# Design review: a minibinder for a bacterial GYD family protein

Target, the GYD family protein: MPTYVSLLNWTDQGIRTVKETTKRAKAFHNMAEKMKVKVREIHWTMGRYDVVVVMEAPDDEAVSRLMLGLGTSGNVKSETLRAYSAREMARILEGIP

Starting binder: SELLDFVKENEEEFAGKANAVLEQLRQNGIPPTDKNIAEAFYYYALFAFYEDLAENGEDEDEDYEFSEEEIEEVKRLGLRIFKEEMARQ

Structure prediction before any mutation:
Amino acid sequence: MPTYVSLLNWTDQGIRTVKETTKRAKAFHNMAEKMKVKVREIHWTMGRYDVVVVMEAPDDEAVSRLMLGLGTSGNVKSETLRAYSAREMARILEGIP
Amino acid sequence: SELLDFVKENEEEFAGKANAVLEQLRQNGIPPTDKNIAEAFYYYALFAFYEDLAENGEDEDEDYEFSEEEIEEVKRLGLRIFKEEMARQ
Repeated sequence: MPTYVSLLNWTDQGIRTVKETTKRAKAFHNMAEKMKVKVREIHWTMGRYDVVVVMEAPDDEAVSRLMLGLGTSGNVKSETLRAYSAREMARILEGIP
Repeated sequence: SELLDFVKENEEEFAGKANAVLEQLRQNGIPPTDKNIAEAFYYYALFAFYEDLAENGEDEDEDYEFSEEEIEEVKRLGLRIFKEEMARQ
């Protein structure tokens, strides 16, 4: 199942109510299950990004639905990457002429 | 149905999200058709529903199922709320 990495930053609203962040993560996890998205890891991070989420999903649309719902809440903005394992990357490389 | 009732009981909050829905569609390159607005509202409603459960300690491993009919009713209600809010602005 495809892997995705979402990189999140707090909005002004999100940081003002940051004490709710772990409850929001639980809500996110429950919604993800409804959308057939497996949340592998959630980490609150120091540096350029505030939260990093690693997910497995059947397709891009499942992740898009989840991230639209989350983004509309107004607490985070996100950038999402399609990620490849070493095995997947090896298969991609075999397709190069 | 629990999701539809949740939206009905919180219509003012959902009306307050009309501009947020448009901004999310714009950021993702999705045209703001009635269909796309209704779907975006539904995805936000799902998130808000689970967030409310978590805030009240009701977020256990419960698996909520919503029928296609309830989902369509939520989409229709969300679009109505959106259009009424945009008309007020």

All structures and outcomes here were predicted by computation, and none was tested in an experiment.

## Step 1: asparagine in place of Lys17, threonine in place of Val21

With these two mutations in the binder's first helix, predicted binding suffered badly. Lys17 had hydrogen-bonded to the backbone of target Thr72 and Ser73, while Val21 only grazed Thr72. The variant could not be placed reliably on the target. Losing the lysine's reach may have mattered, but neither mutation was tried alone.

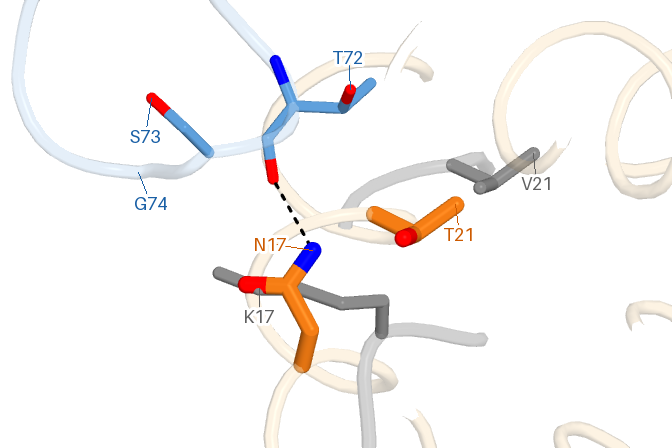
Asparagine and threonine in place of Lys17 and Val21, with old side chains gray, new ones orange, and target Thr72, Ser73 and Gly74 blue. In every panel, a dashed line is a polar contact in that particular model; the text follows the consensus of the predictions, so the two can differ.

## Step 2: valine in place of Tyr43, threonine in place of Asp59

As I saw it, this pair was a large loss for predicted binding. Tyr43, on the binder's second helix, had rested against target Met35 and Arg65, hydrogen-bonding to the latter. Binder loop residue Asp59 had contacted target Lys26 and Asn30. No dependable complex emerged to show which change mattered more.

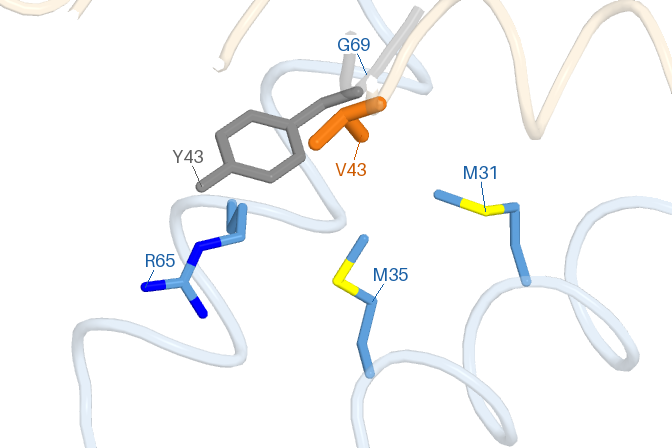
Valine in place of Tyr43, with target Met35 and Arg65.

## Step 3: tryptophan in place of Asn28, serine in place of Glu60

In this variant, the binder's modelled hold was far weaker and its placement uncertain. Asn28 had touched target Leu68, whereas Glu60 had no lasting contact. The bulky tryptophan was therefore my main suspect, though an unproven one.

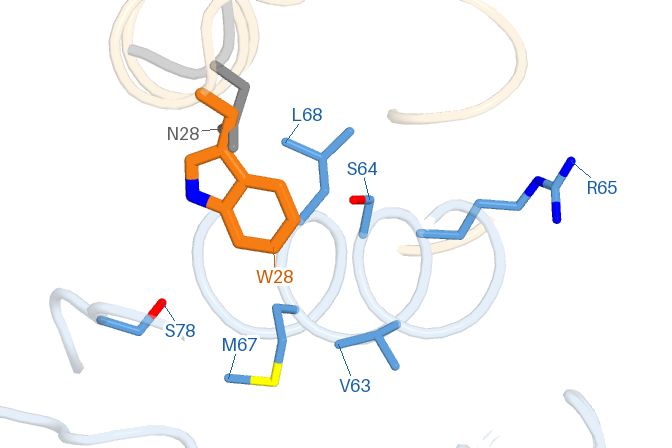
Tryptophan in place of Asn28, with target Ser64, Met67 and Leu68.

## Step 4: tyrosine in place of Phe47

On the matter of this tyrosine, predicted binding improved greatly, and the mutation was carried forward. Both rings reached from the second helix to target Ala27, Phe28, Met31, Gly69, Leu70 and Ser73. That largely nonpolar patch suited an aromatic side chain, but the unchanged contacts did not explain the gain.

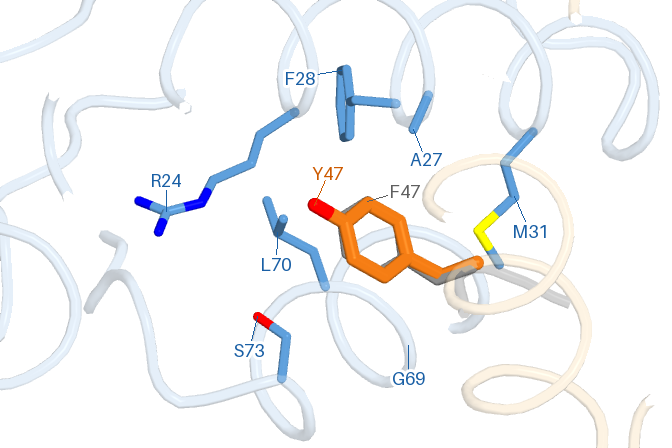
Tyrosine in place of Phe47, with target Phe28, Met31 and Leu70.

## Step 5: isoleucine in place of Tyr44

I read this isoleucine as a heavy loss for computed binding against the best design so far. Tyr44 had lain against target Thr72 and Ser73, and the variant found no convincing position. A shorter, branched side chain probably could not replace the flat ring.

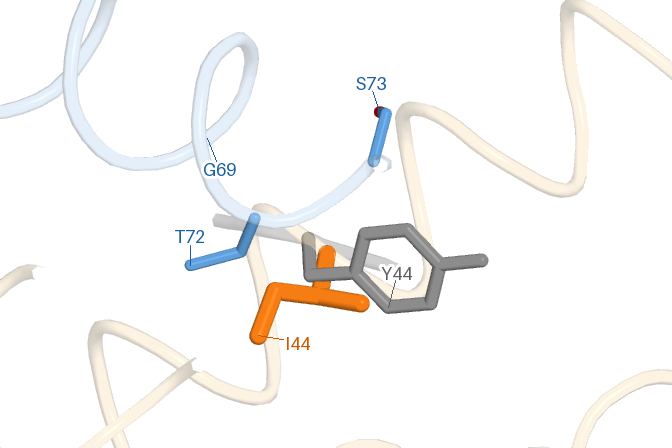
Isoleucine in place of Tyr44, with target Gly69, Thr72 and Ser73.

## Step 6: leucine in place of Glu51

In the leucine variant, the predicted hold was stronger, and the mutation was kept. Glu51, on the second helix, had originally formed a salt bridge with target Arg24, but by now only brushed it. Leucine settled against target Arg24 and Ala27, and binder Ala20 gained contact with target Thr72. Nonpolar packing apparently served better than a loosely engaged charge.

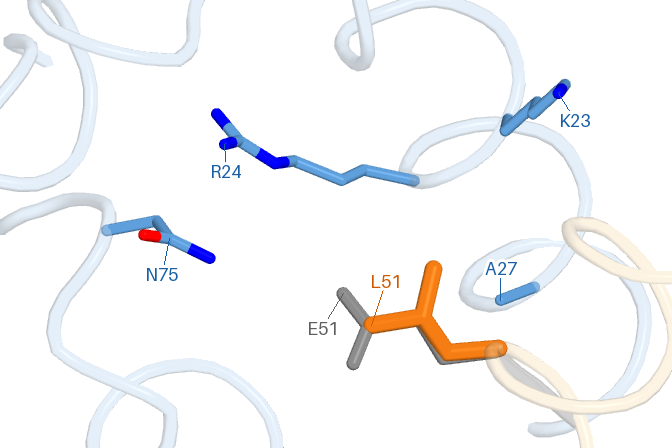
Leucine in place of Glu51, with target Arg24 and Ala27.

## Step 7: isoleucine in place of Leu46

With this isoleucine, predicted binding was essentially unaffected, so Leu46 stayed. Either side chain leaned on target Met31, as might be expected of greasy residues of equal size.

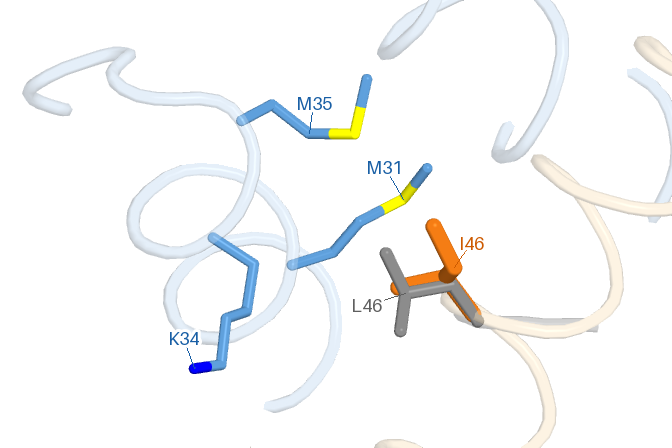
Isoleucine in place of Leu46, with target Met31, Lys34 and Met35.

## Step 8: threonine in place of Glu62

To my eye, this loop mutation was a non-event for modelled binding, and it was not kept. Threonine still touched target Asn30, but lost both a salt bridge to target Lys26 and an unfavorable approach to target Glu33. Those effects may have cancelled.

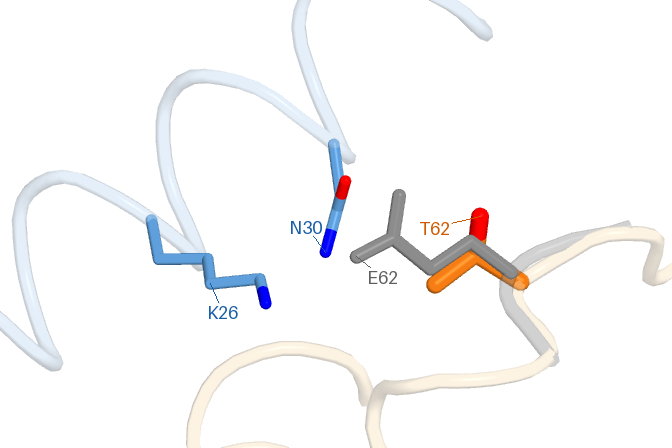
Threonine in place of Glu62, with target Lys26 and Asn30.

## Step 9: glutamate in place of Tyr43, tryptophan in place of Glu65

This variant's predicted hold was weaker. Glu43 formed a salt bridge with target Arg65 but gave up the tyrosine's contact with target Met35. Trp65 found no steady partner, whereas Glu65 had paired with target Lys34. New bridges from binder Glu39 to target Arg65 and binder Asp63 to target Lys34 evidently did not compensate.

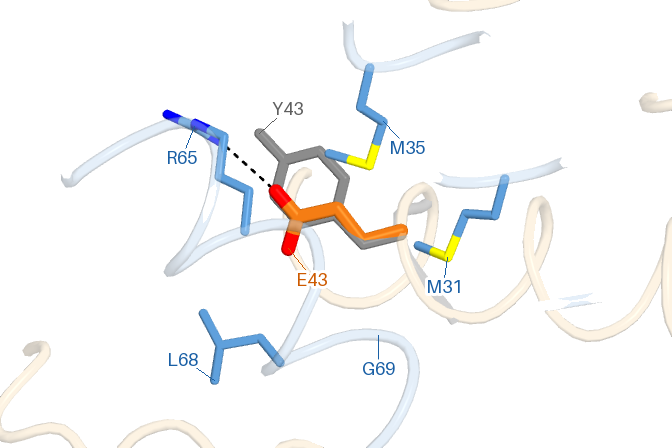
Glutamate in place of Tyr43, with target Met35 and Arg65.

## Step 10: tyrosine in place of Val21

As for this tyrosine, computed binding suffered. The ring met target Thr72 more fully than valine had, but binder Ala20 lost its own contact there. The extra bulk may have nudged the first helix out of position.

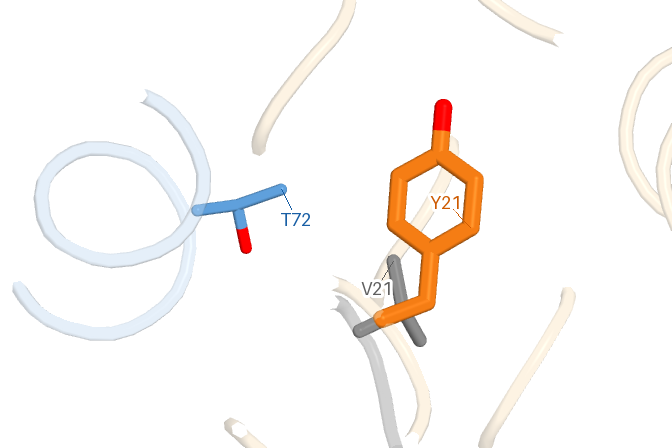
Tyrosine in place of Val21, with target Thr72.

## Step 11: alanine in place of Ile30, asparagine in place of Asp59

I counted these loop mutations as a loss for predicted binding. Ile30 had touched target Leu68, and Asp59 target Lys26, but neither replacement kept a steady contact. Reduced nonpolar surface, the missing charge or both could have been responsible.

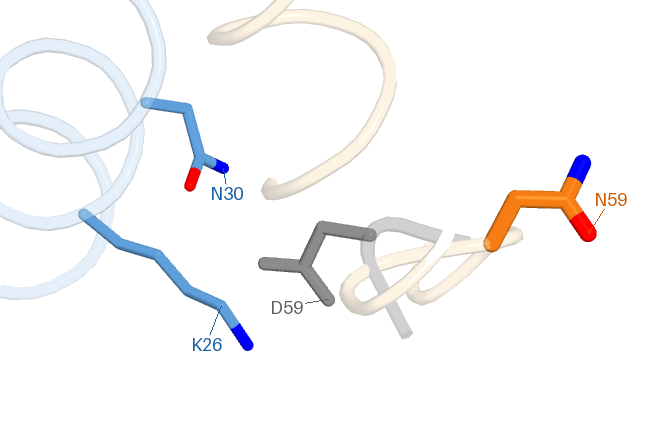
Asparagine in place of Asp59, with target Lys26 and Asn30.

## Step 12: phenylalanine in place of Tyr47, serine in place of Glu62

In this variant, the expected hold was about unchanged, and neither mutation was adopted. Phenylalanine kept the tyrosine's contacts, Ser62 lacked the bridge to target Lys26, and binder Ala20 left target Thr72. Given step 4, the hydroxyl's value may have depended on the surrounding sequence, although the second mutation clouded the comparison.

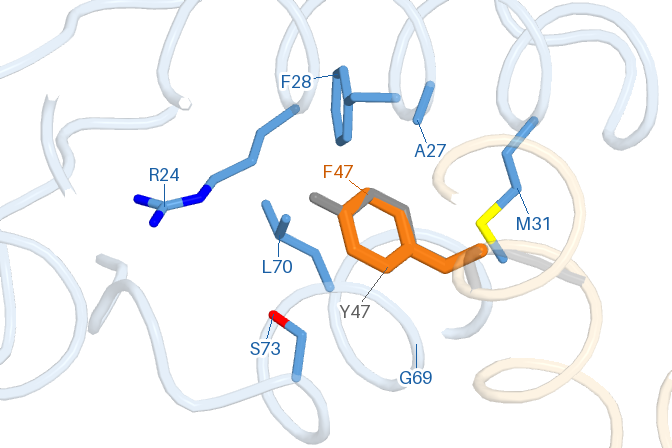
Phenylalanine in place of Tyr47, with target Phe28, Met31 and Leu70.

## Step 13: glutamate in place of Leu25

With this glutamate, predicted binding suffered severely, leaving no trustworthy complex. Leu25 had only skimmed target Leu68, so lost contact explained little. A charge in nonpolar surroundings may have disturbed the interface or the binder's own fold.

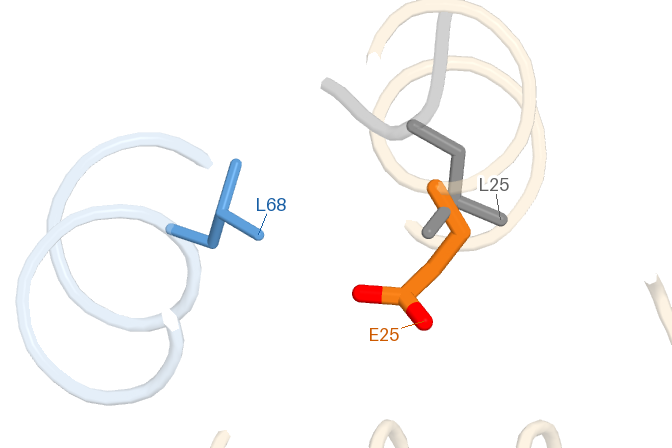
Glutamate in place of Leu25, with target Leu68.

## Step 14: aspartate in place of Glu12, alanine in place of Tyr47

In my view, this pair was a major loss for modelled binding, with no reliable placement. Glu12 had made no steady target contact, while Tyr47 had covered the patch around target Phe28 and Leu70. Removing the ring was the likelier cause, though it was not isolated.

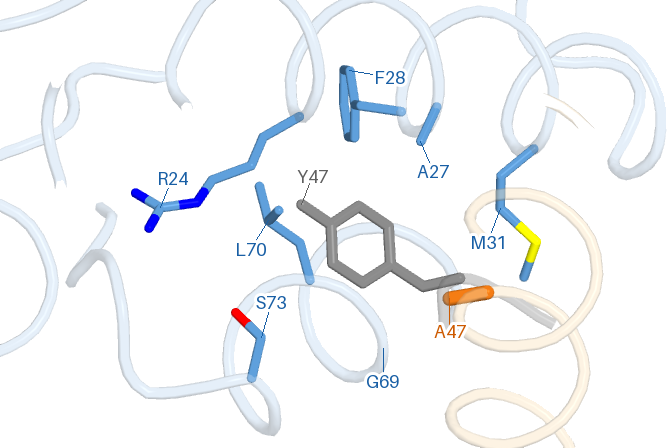
Alanine in place of Tyr47, with target Phe28, Met31 and Leu70.

## Step 15: asparagine in place of Tyr44

In the asparagine variant, the predicted hold was much weaker. Asn44 hydrogen-bonded to target Thr72 and the Gly69 backbone, and binder Tyr47 to the backbone of target Arg24. However, target Ser73 lost both its contact with position 44 and its bond from binder Lys17. Together with step 5, this suggested that the ring's fit mattered more than added hydrogen bonds.

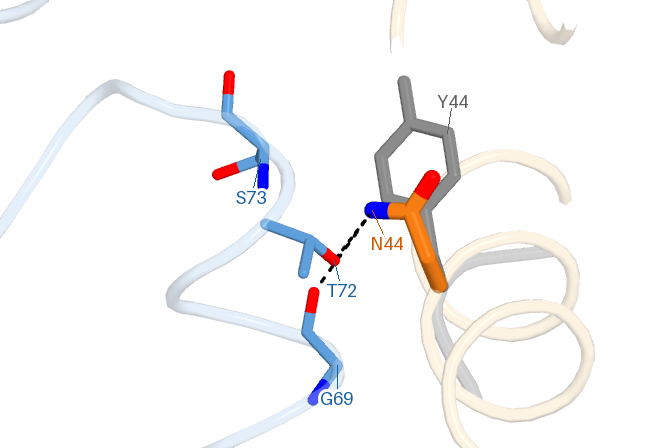
Asparagine in place of Tyr44, with target Gly69, Thr72 and Ser73.

## Step 16: serine in place of Tyr50

On the matter of this serine, computed binding fell sharply. Tyr50 had spanned target Ala27, Asn30, Met31 and Lys34, while serine reached only Ala27. Target Lys34 also lost its bridge to binder Glu65, though it gained contact with binder Tyr64. Serine was probably too small to cover this helical face.

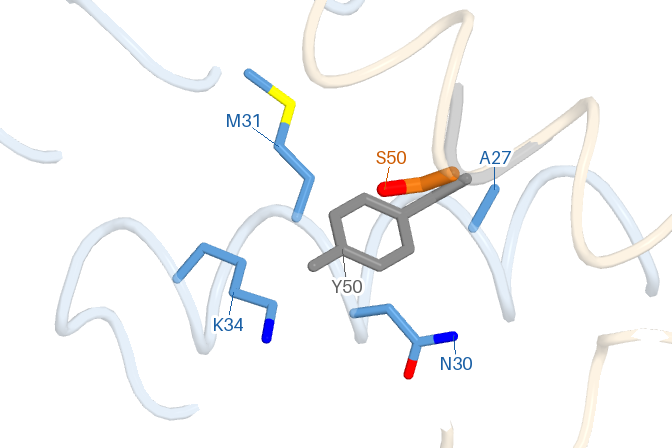
Serine in place of Tyr50, with target Ala27, Asn30, Met31 and Lys34.

## Step 17: histidine in place of Asn28, glutamine in place of Glu55

The way I saw it, this pair was a gain for predicted binding, and both were kept. His28 retained the contact with target Leu68, added Met67 and hydrogen-bonded to Ser64. Gln55 turned a like-charge encounter with target Glu20 into a hydrogen bond. Either could have helped.

Elsewhere, binder Gln24 replaced Ile30 against target Leu68, binder Leu46 shifted from target Met31 to Met35, and binder Leu51 reached target Lys23.

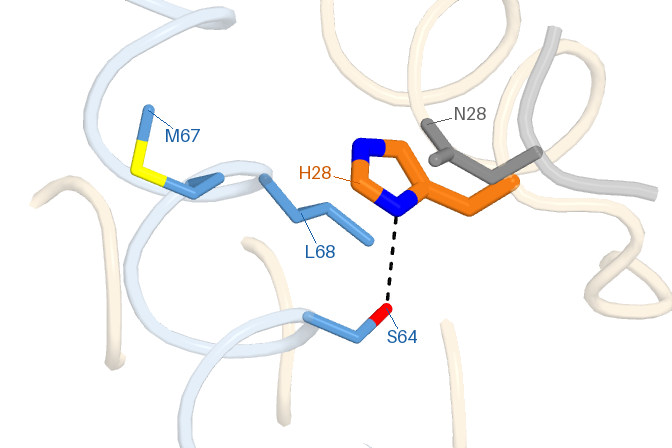
Histidine in place of Asn28, with target Ser64, Met67 and Leu68.

## The design with His28, Tyr47, Leu51 and Gln55

The best design overall carried these four mutations. Its interface was confidently modelled, and its predicted binding was far better than at the start.

Final binder: SELLDFVKENEEEFAGKANAVLEQLRQHGIPPTDKNIAEAFYYYALYAFYLDLAQNGEDEDEDYEFSEEEIEEVKRLGLRIFKEEMARQ

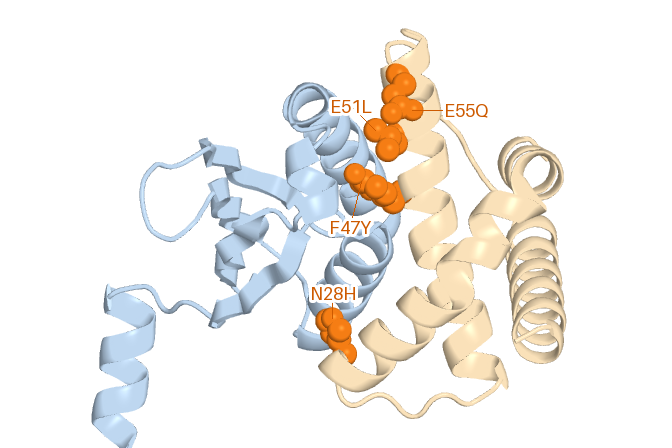
The final complex, with the target pale blue, the binder pale orange and the mutated side chains as orange spheres.

For this target, the predictions favored an aromatic face on the binder's second helix: Tyr44 against target Thr72 and Ser73, Tyr50 along target Ala27 to Lys34, and a ring at 47, preferably tyrosine, by target Phe28 and Leu70. Tyr43 by target Met35 and Arg65, and Lys17 bonding to the target backbone, also looked worth keeping, though both were changed only in pairs.

Around that core, they favored leucine at binder position 51, and histidine at 28 together with neutral glutamine at 55. Binder positions 46 and 62 tolerated the mutations tried. The predictions argued against replacing the rings with smaller side chains, adding bulk at 21, putting a negative charge at 25, or giving up the loop contacts at 30 and 59 together.